Substitutions in an antibody Fv modelled against a TrfB repressor domain

The surface that the binder covers is made of short stretches of helix and the loops beside them, and it mixes charged side chains with nonpolar ones and exposed backbone. It belongs to a TrfB transcriptional repressor protein domain-containing protein from Variovorax, and the binder is an antibody Fv. All structures and outcomes here are computed predictions, and none has been measured in an assay.

The target sequence is: MTRSEFNALSKRARLRATLSRDAAYMVLVGGVRPGIAAREVGTTPQALTNTLRKLRDAMKESTAHSRTHAAADHHVGS

The starting design is: VH: QVQLVQSGAEVKKPGASVKVSCETSGYTFTDDAISWVRQAPGHGLEWMGWIRPDSGNTNYAQKLQGRVTMTTDTSTSTAYMELRSLRSDDTAVYYCARIPSDISDMDYWGQGTLVTVSS VL: DIQMTQSPSSVSASVGDRVTITCRASQGVEDAVAWFQHKPGKAPKLLIYAADDLQSGVPSRFSGSGSGTDFTLTISSLQPEDFATYYCQQLYFGRYTFGQGTRLEIK

Predicted structure:
């Protein structure tokens, strides 16, 4: 995942200034192992897991929105 | 209710060490990091570092690396900060503060401990 | 480490005035900024976290704004109890630094 992609996803998930967001960046962009990322910024593995889940849920919502929009375009393009 | 109670004032000579304690209550000690912050007379606040009681993991301000050690005792819910090779410019009020993982900043503070370094 | 530079160093204002204090980070820190109030003889008090979130128990006359490198603390109507020194603080990637402080004096 690129930095730009992470920033967009983070905004969609409404992540605020938390150490768990910084750790999630290290994991998803930097390829750092989750436990190491959590330790580096001073958060817990559980807080990081919760943040990663929020990001995963935001990714599913984005995919569902794109699929719904594409379906609507096909319907309208009669 | 969350409370952080620090050890009493200390007077030290240059070259000595000081160890300040921070006894916590009202929350699960291992959930949150403990930060240490000091303020020298006439100066602003200076972050010294944090420790996570659950892992013992620490992060220290670059200026203090090599002179500071932070530890915890989970059986007494107490955090400690030790500063070695004291100098007169280490004279300050030393604070401990809790960093909860949700806001990631210092919400509850100890009352402060005055450490005076003089010959 | 990231430096935080506050402006002004001090300000003198009257009760009821609107006061704005600014802070600039030496690099982008997104919204990882907090503001603290510090009165002599007391521990610092957290006012604002995540650039614009009001801490519980803090009067609504305090507000924060900014993102990236430029941040502000605003007191909408200054009260006598607000004279203090104010600090911004960044926490980007788990390393904390405070600004040098702004002393607010009430005329």
């Amino acid at each position: 995942m690129t930095r730009s992609e992470f920033n967009a996803l983070s905004k969609r998930a409404r992540l605020r200034a938390t150490l768990s967001r910084d750790a999630a960046y290290m994991v998803l962009v930097g390829g750092v192992r989750p436990g190491i990322a959590a330790r580096e910024v001073g958060t817990t593995p559980q807080a990081l897991t919760n943040t990663l889940r929020k990001l995963r849920d935001a990714m599913k919502e984005s995919t569902a929105h794109s699929r719904t929009h594409a379906a609507a375009d096909h319907h309208v393009g009669s | 209710q969350v409370q952080l109670v620090q050890s009493g004032a200390e007077v030290k000579k240059p070259g000595a060490s000081v160890k300040v304690s921070c006894e916590t209550s009202g929350y699960t000690f291992t959930d949150d990091a403990i930060s240490w912050v000091r303020q020298a007379p006439g100066h602003g606040l200076e972050w010294m570092g944090w420790i996570r009681p659950d892992s013992g993991n620490t992060n220290y301000a670059q200026k203090l690396q090599g002179r500071v050690t932070m530890t915890t005792d989970t059986s007494t819910s107490t955090a400690y900060m030790e500063l070695r090779s004291l100098r007169s410019d280490d004279t300050a009020v030393y604070y401990c503060a809790r960093i909860p993982s949700d806001i990631s900043d210092m919400d509850y503070w100890g009352q402060g401990t005055l450490v005076t370094v003089s010959s | 480490d990231i430096q935080m530079t506050q402006s002004p160093s001090s300000v003198s204002a009257s009760v009821g005035d609107r006061v704005t204090i600014t802070c600039r980070a030496s690099q982008g820190v997104e919204d990882a900024v907090a503001w603290f109030q510090h009165k002599p003889g007391k521990a610092p008090k957290l006012l604002i976290y995540a650039a614009d979130d009001l801490q519980s128990g803090v009067p609504s006359r305090f507000s924060g704004s900014g993102s990236g490198t430029d941040f502000t603390l605003t007191i909408s109507s200054l009260q006598p109890e607000d004279f203090a020194t104010y600090y911004c603080q960044q926490l980007y990637f788990g390393r904390y630094t405070f600004g040098q402080g702004t002393r607010l004096e009430i005329k």

Numbering is sequential along each chain. Binder residues are marked heavy or light, and unmarked residues belong to the target. At the start, the heavy chain meets R39, V41 and G42 through CDR-H2, and T18 and L19 through CDR-H3. The light chain offers acidic residues to R16 and R21 and sets CDR-L3 against the helix bearing D22, Y25 and M26.

The first round makes light F93Y in CDR-L3, where the phenylalanine rests against D22, Y25 and M26 and its backbone hydrogen bonds to D22. The variant is a poorer predicted binder than the starting design. Tyrosine keeps the same contacts, so they do not explain the loss, although its hydroxyl finds no evident partner.

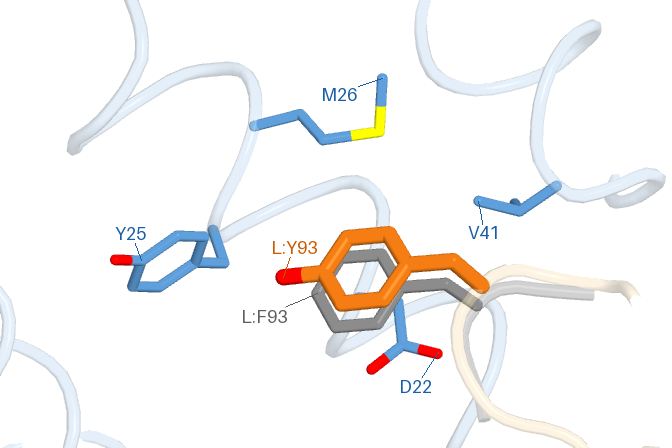
Light F93Y beside D22, Y25, M26 and V41, with the old side chain gray, the new one orange and target residues blue, as in all close-ups. Throughout, dashed lines are the polar contacts of just the one model drawn; the text goes by what most predictions agree on, which may be fewer bonds.

Light F93R replaces the same ring with a long, positively charged side chain. This is predicted to be very harmful. Arginine stays against D22 and keeps the backbone bond, but loses Y25 and M26, which probably need a nonpolar partner. Light D53 gains packing against R16, while light E30 comes close to the like charge of D22.

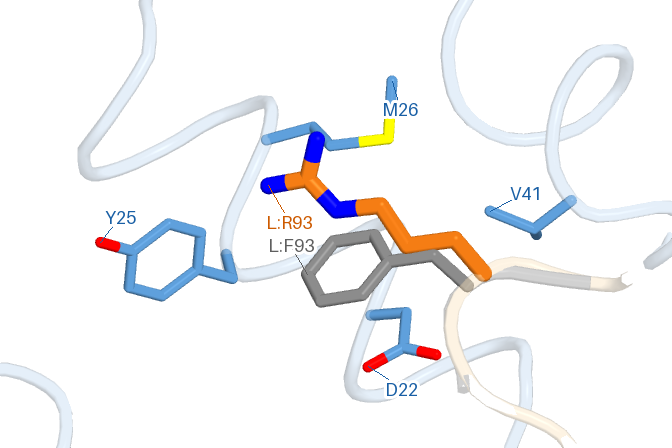
Light F93R with D22, Y25, M26 and V41.

The next round, light Y96F, removes the hydroxyl from a CDR-L3 tyrosine that only grazes L19. The result is expected to be a much weaker binder. Phenylalanine makes no lasting contact with the target. Heavy R52 now reaches T43, but light E30 loses its salt bridge to R21 and light D31 leaves A17, suggesting that the tyrosine helps to position the surrounding loops.

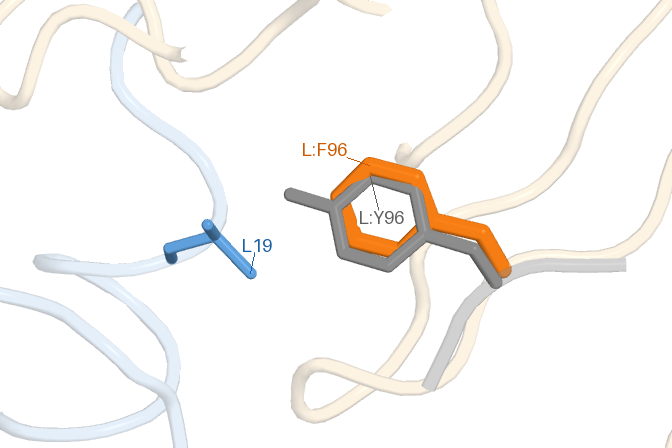
Light Y96F with L19.

Light G94N adds a side chain to a CDR-L3 glycine in faint contact with L19, D22 and V41. The variant is a far poorer predicted binder. Its placement on the target is too uncertain for contacts to be read. There may be no room for a side chain, or the loop may need backbone angles that glycine adopts most easily.

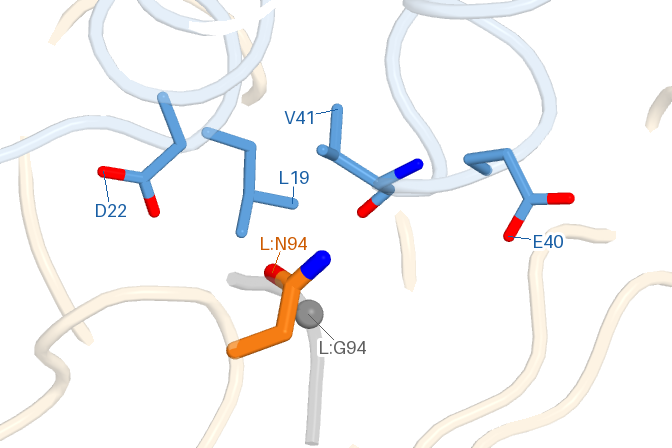
Light G94N with L19, D22, E40 and V41.

Heavy N57G/light G94Q changes that glycine again and removes a CDR-H2 asparagine that lies against R39 and hydrogen bonds to its backbone. The pair is predicted to be very harmful, and again no reliable arrangement of the complex emerges. Losing the glycine could be enough, so the cost of removing heavy N57 is unknown.

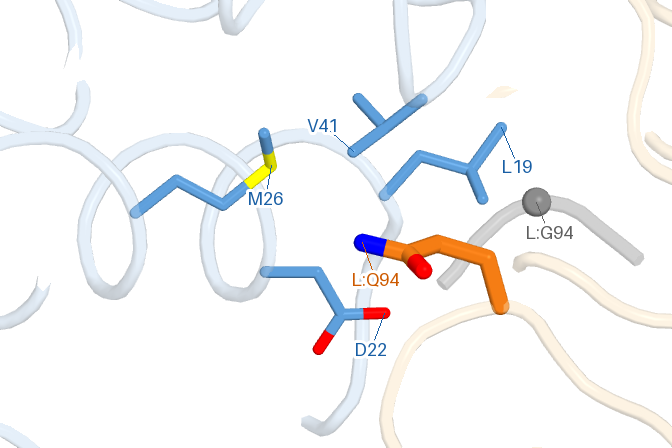
Light G94Q with L19, D22, M26 and V41.

In CDR-L1, light D31F replaces an aspartate that touches A17 and forms a salt bridge with R21. This design is expected to be a weaker binder. The ring settles against T18 and R21, but that packing apparently does not repay the lost pairing of opposite charges.

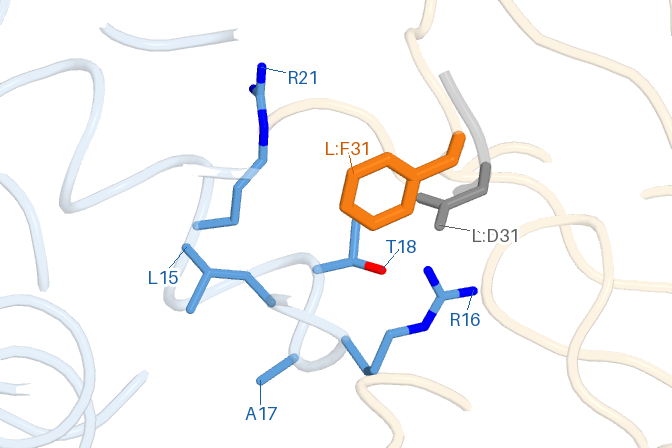
Light D31F with L15, R16, A17, T18 and R21.

Light G94L tries a nonpolar side chain at the glycine bordering L19, D22 and V41. It is a much poorer predicted binder, with no dependable position on the target. Since leucine fares like asparagine, polarity is unlikely to be the main difficulty.

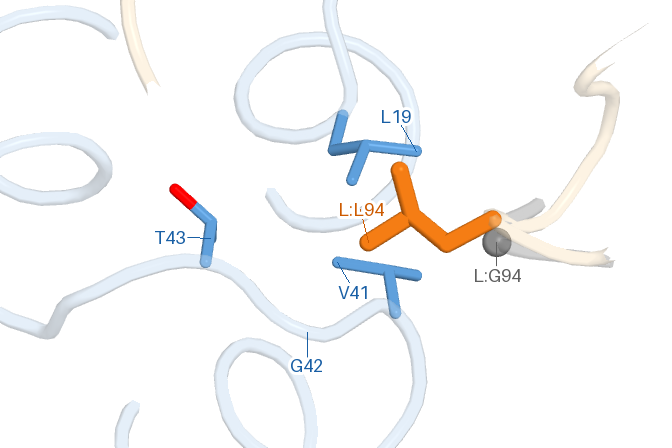
Light G94L, laid onto the earlier design's pose, with L19, V41, G42 and T43.

With light Y96H, a smaller polar ring replaces the tyrosine at the edge of L19. The substitution is predicted to be strongly harmful. Like phenylalanine, histidine holds no steady contact, and heavy R52 again meets T43. Neither ring reproduces the reach of the tyrosine hydroxyl, which may be what this position requires.

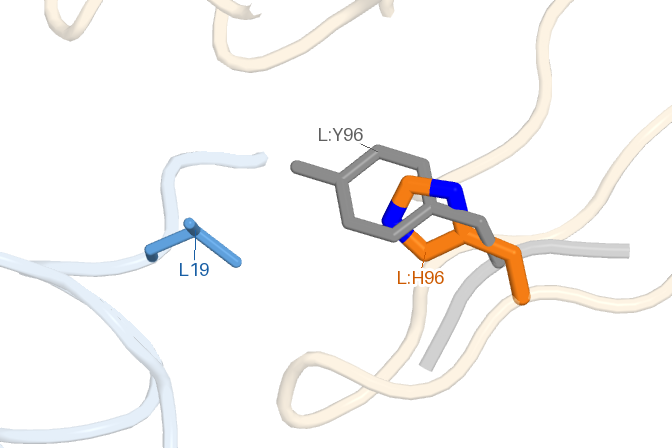
Light Y96H with L19.

Light G94A adds just a methyl group to the glycine near L19, D22 and V41. The variant is expected to be a far weaker binder. Alanine does pack against V41, but if so small an addition is costly, the likely requirement is a close fit or a loop shape particular to glycine.

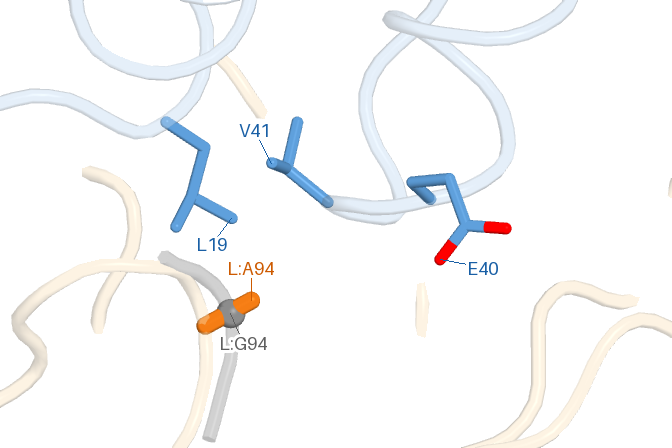
Light G94A with L19, E40 and V41.

Light L91P changes a CDR-L3 leucine that brushes L19 and D22. This gives a better predicted binder, which replaces the starting sequence as the best design so far. Proline makes the same marginal contacts, leaving the gain unexplained, though its restricted backbone might steady the loop.

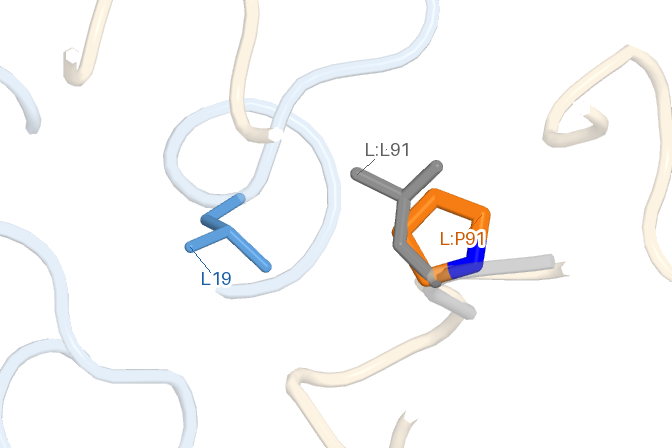
Light L91P with L19.

On that background, heavy R52Y/S55Y puts two aromatic rings into CDR-H2. The arginine lies against G42 and hydrogen bonds to its backbone, while the serine scarcely reaches R39. Together the substitutions are predicted to be very harmful. Heavy Y52 meets T44 and heavy Y55 meets R39, but the bond to G42 is gone. That loss or the added bulk could be responsible, and the round cannot separate them.

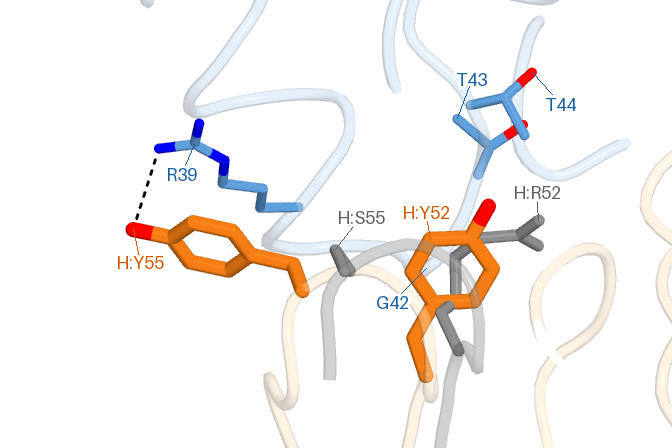
Heavy R52Y/S55Y with R39, G42, T43 and T44.

Light P91R/F93R replaces both the proline skirting L19 and D22 and the ring lying on D22, Y25 and M26. The outcome is a far poorer predicted binder. Light R91 hydrogen bonds to the A17 backbone and touches T18, and light R93 retains Y25, M26 and the backbone bond to D22. Light E30 again approaches D22. Light F93R was already costly alone, and its contact with Y25 and M26 here suggests that merely reaching them is insufficient. The share of light P91R is unknown.

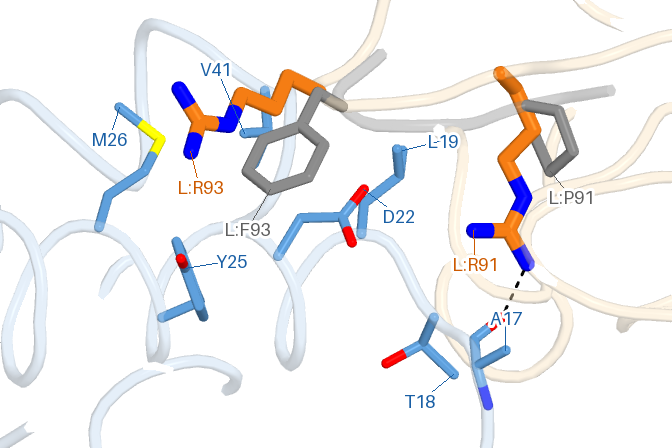
Light P91R/F93R with A17, T18, L19, D22, Y25, M26 and V41.

Heavy A33L/light V29N alters residues in CDR-H1 and CDR-L1, neither of which is in steady contact with the target. The variant is expected to be a stronger binder and becomes the best design so far, carrying light P91 with it. Heavy L33 packs against G42, while light N29 hydrogen bonds to D22 and, through a backbone bond, to R21. Heavy W50 reaches E40, heavy N59 bonds to the E40 backbone and light E30 meets N7, although heavy R52 stops packing on G42 and light D31 leaves A17. Both new residues plausibly extend the interface, but neither can be credited alone.

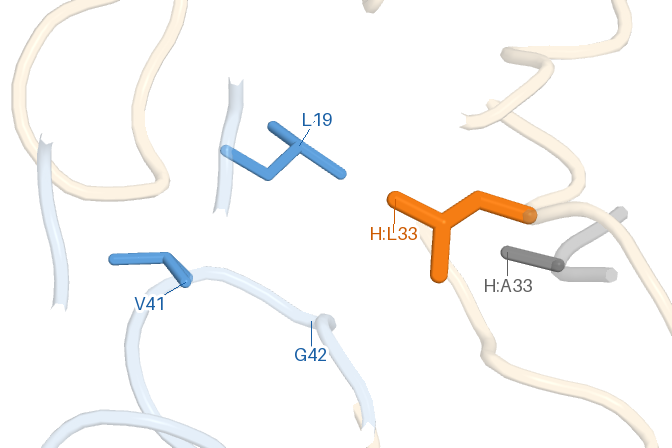
Heavy A33L with L19, V41 and G42.

Light Y49A shortens a framework tyrosine that has only a glancing contact with R16. The substitution is predicted to be harmless but brings no clear gain, and it is not kept. Alanine stays clear of the target, and heavy L33 picks up L19. The tyrosine seems to contribute little.

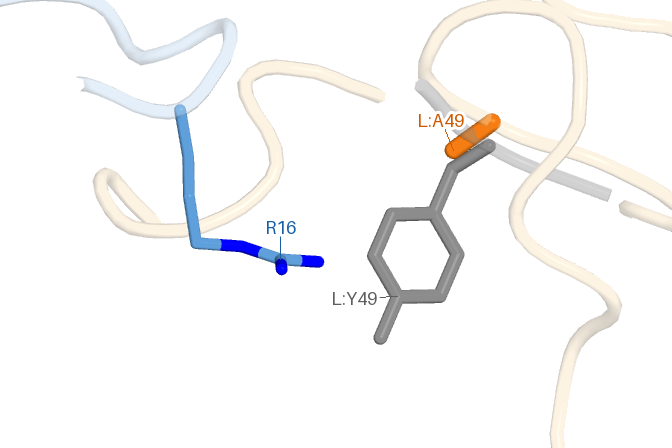
Light Y49A with R16.

Light P91L restores the original leucine where proline now has no persistent contact. The reversal is predicted to be helpful and gives the new best design so far. Leucine now packs against T18 and L19, and light D31 regains A17, while heavy W50 leaves E40 and light E30 loses its salt bridge with R21. Heavy L33 and light N29 may have shifted the fit enough to bring leucine within reach, which would explain why the preference here depends on the background.

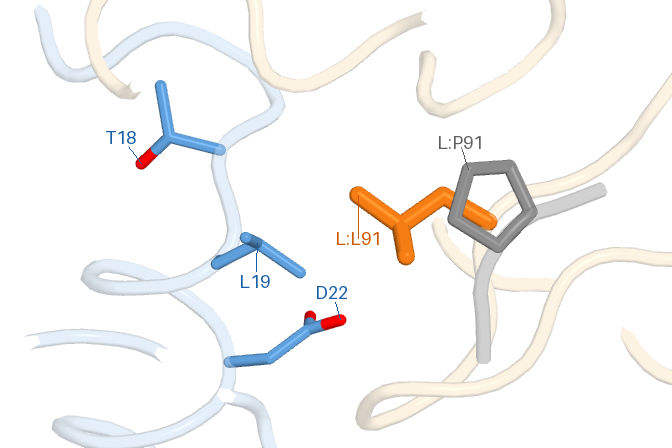
Light P91L with T18, L19 and D22.

Heavy N59L/light F93Y replaces the CDR-H2 asparagine bonded to the E40 backbone and the ring against D22, Y25 and M26. Predicted binding is about unchanged, and the pair is not carried forward. Heavy L59 loses the bond and only skims E40, while tyrosine preserves the ring's contacts. Light F93Y was unfavorable earlier, so either the new background tolerates it or heavy N59L offsets it.

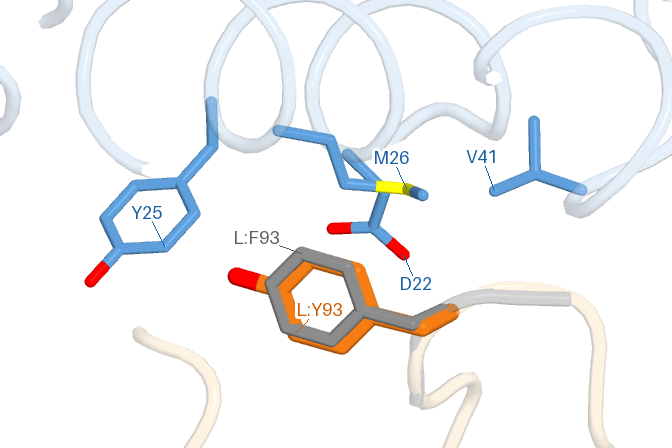
Light F93Y with D22, Y25, M26 and V41.

The best design overall comes from the light P91L round and differs from the start only by heavy A33L/light V29N. It is expected to be a much stronger binder than the starting design, and its interface is modelled with confidence.

Its sequence is: VH: QVQLVQSGAEVKKPGASVKVSCETSGYTFTDDLISWVRQAPGHGLEWMGWIRPDSGNTNYAQKLQGRVTMTTDTSTSTAYMELRSLRSDDTAVYYCARIPSDISDMDYWGQGTLVTVSS VL: DIQMTQSPSSVSASVGDRVTITCRASQGNEDAVAWFQHKPGKAPKLLIYAADDLQSGVPSRFSGSGSGTDFTLTISSLQPEDFATYYCQQLYFGRYTFGQGTRLEIK

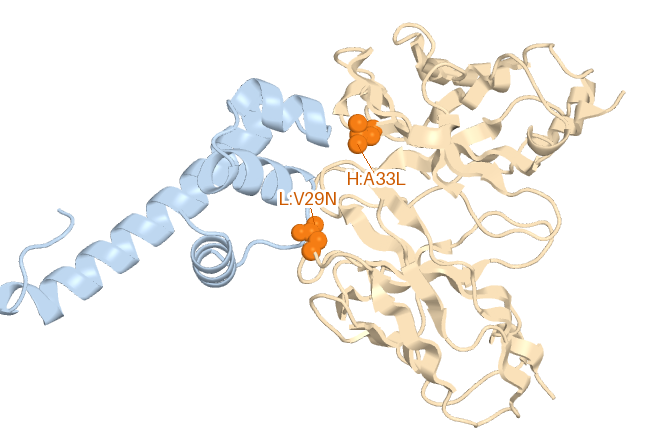
The final complex, with the target pale blue, the binder pale orange and the side chains that differ from the start as orange spheres.

The predictions favor a binder that fits CDR-L3 closely to this target, with phenylalanine at light 93 against Y25 and M26, glycine at light 94 and tyrosine at light 96. They favor heavy L33 against G42 together with light N29 bonded to D22, and in that setting leucine at light 91 against T18 and L19. The target's arginines are met by acidic residues, light D31 at R21 and light D53 at R16, though only the former was tested. The rest of the modelled interface rests on heavy W50 against V41 and G42, and on hydrogen bonds to the target backbone from heavy R52, N57, N59 and S104, none of which was varied alone. The predictions disfavor every side chain tried at light 94, arginine at light 93, phenylalanine or histidine at light 96, phenylalanine in place of light D31, and paired tyrosines at heavy 52 and 55.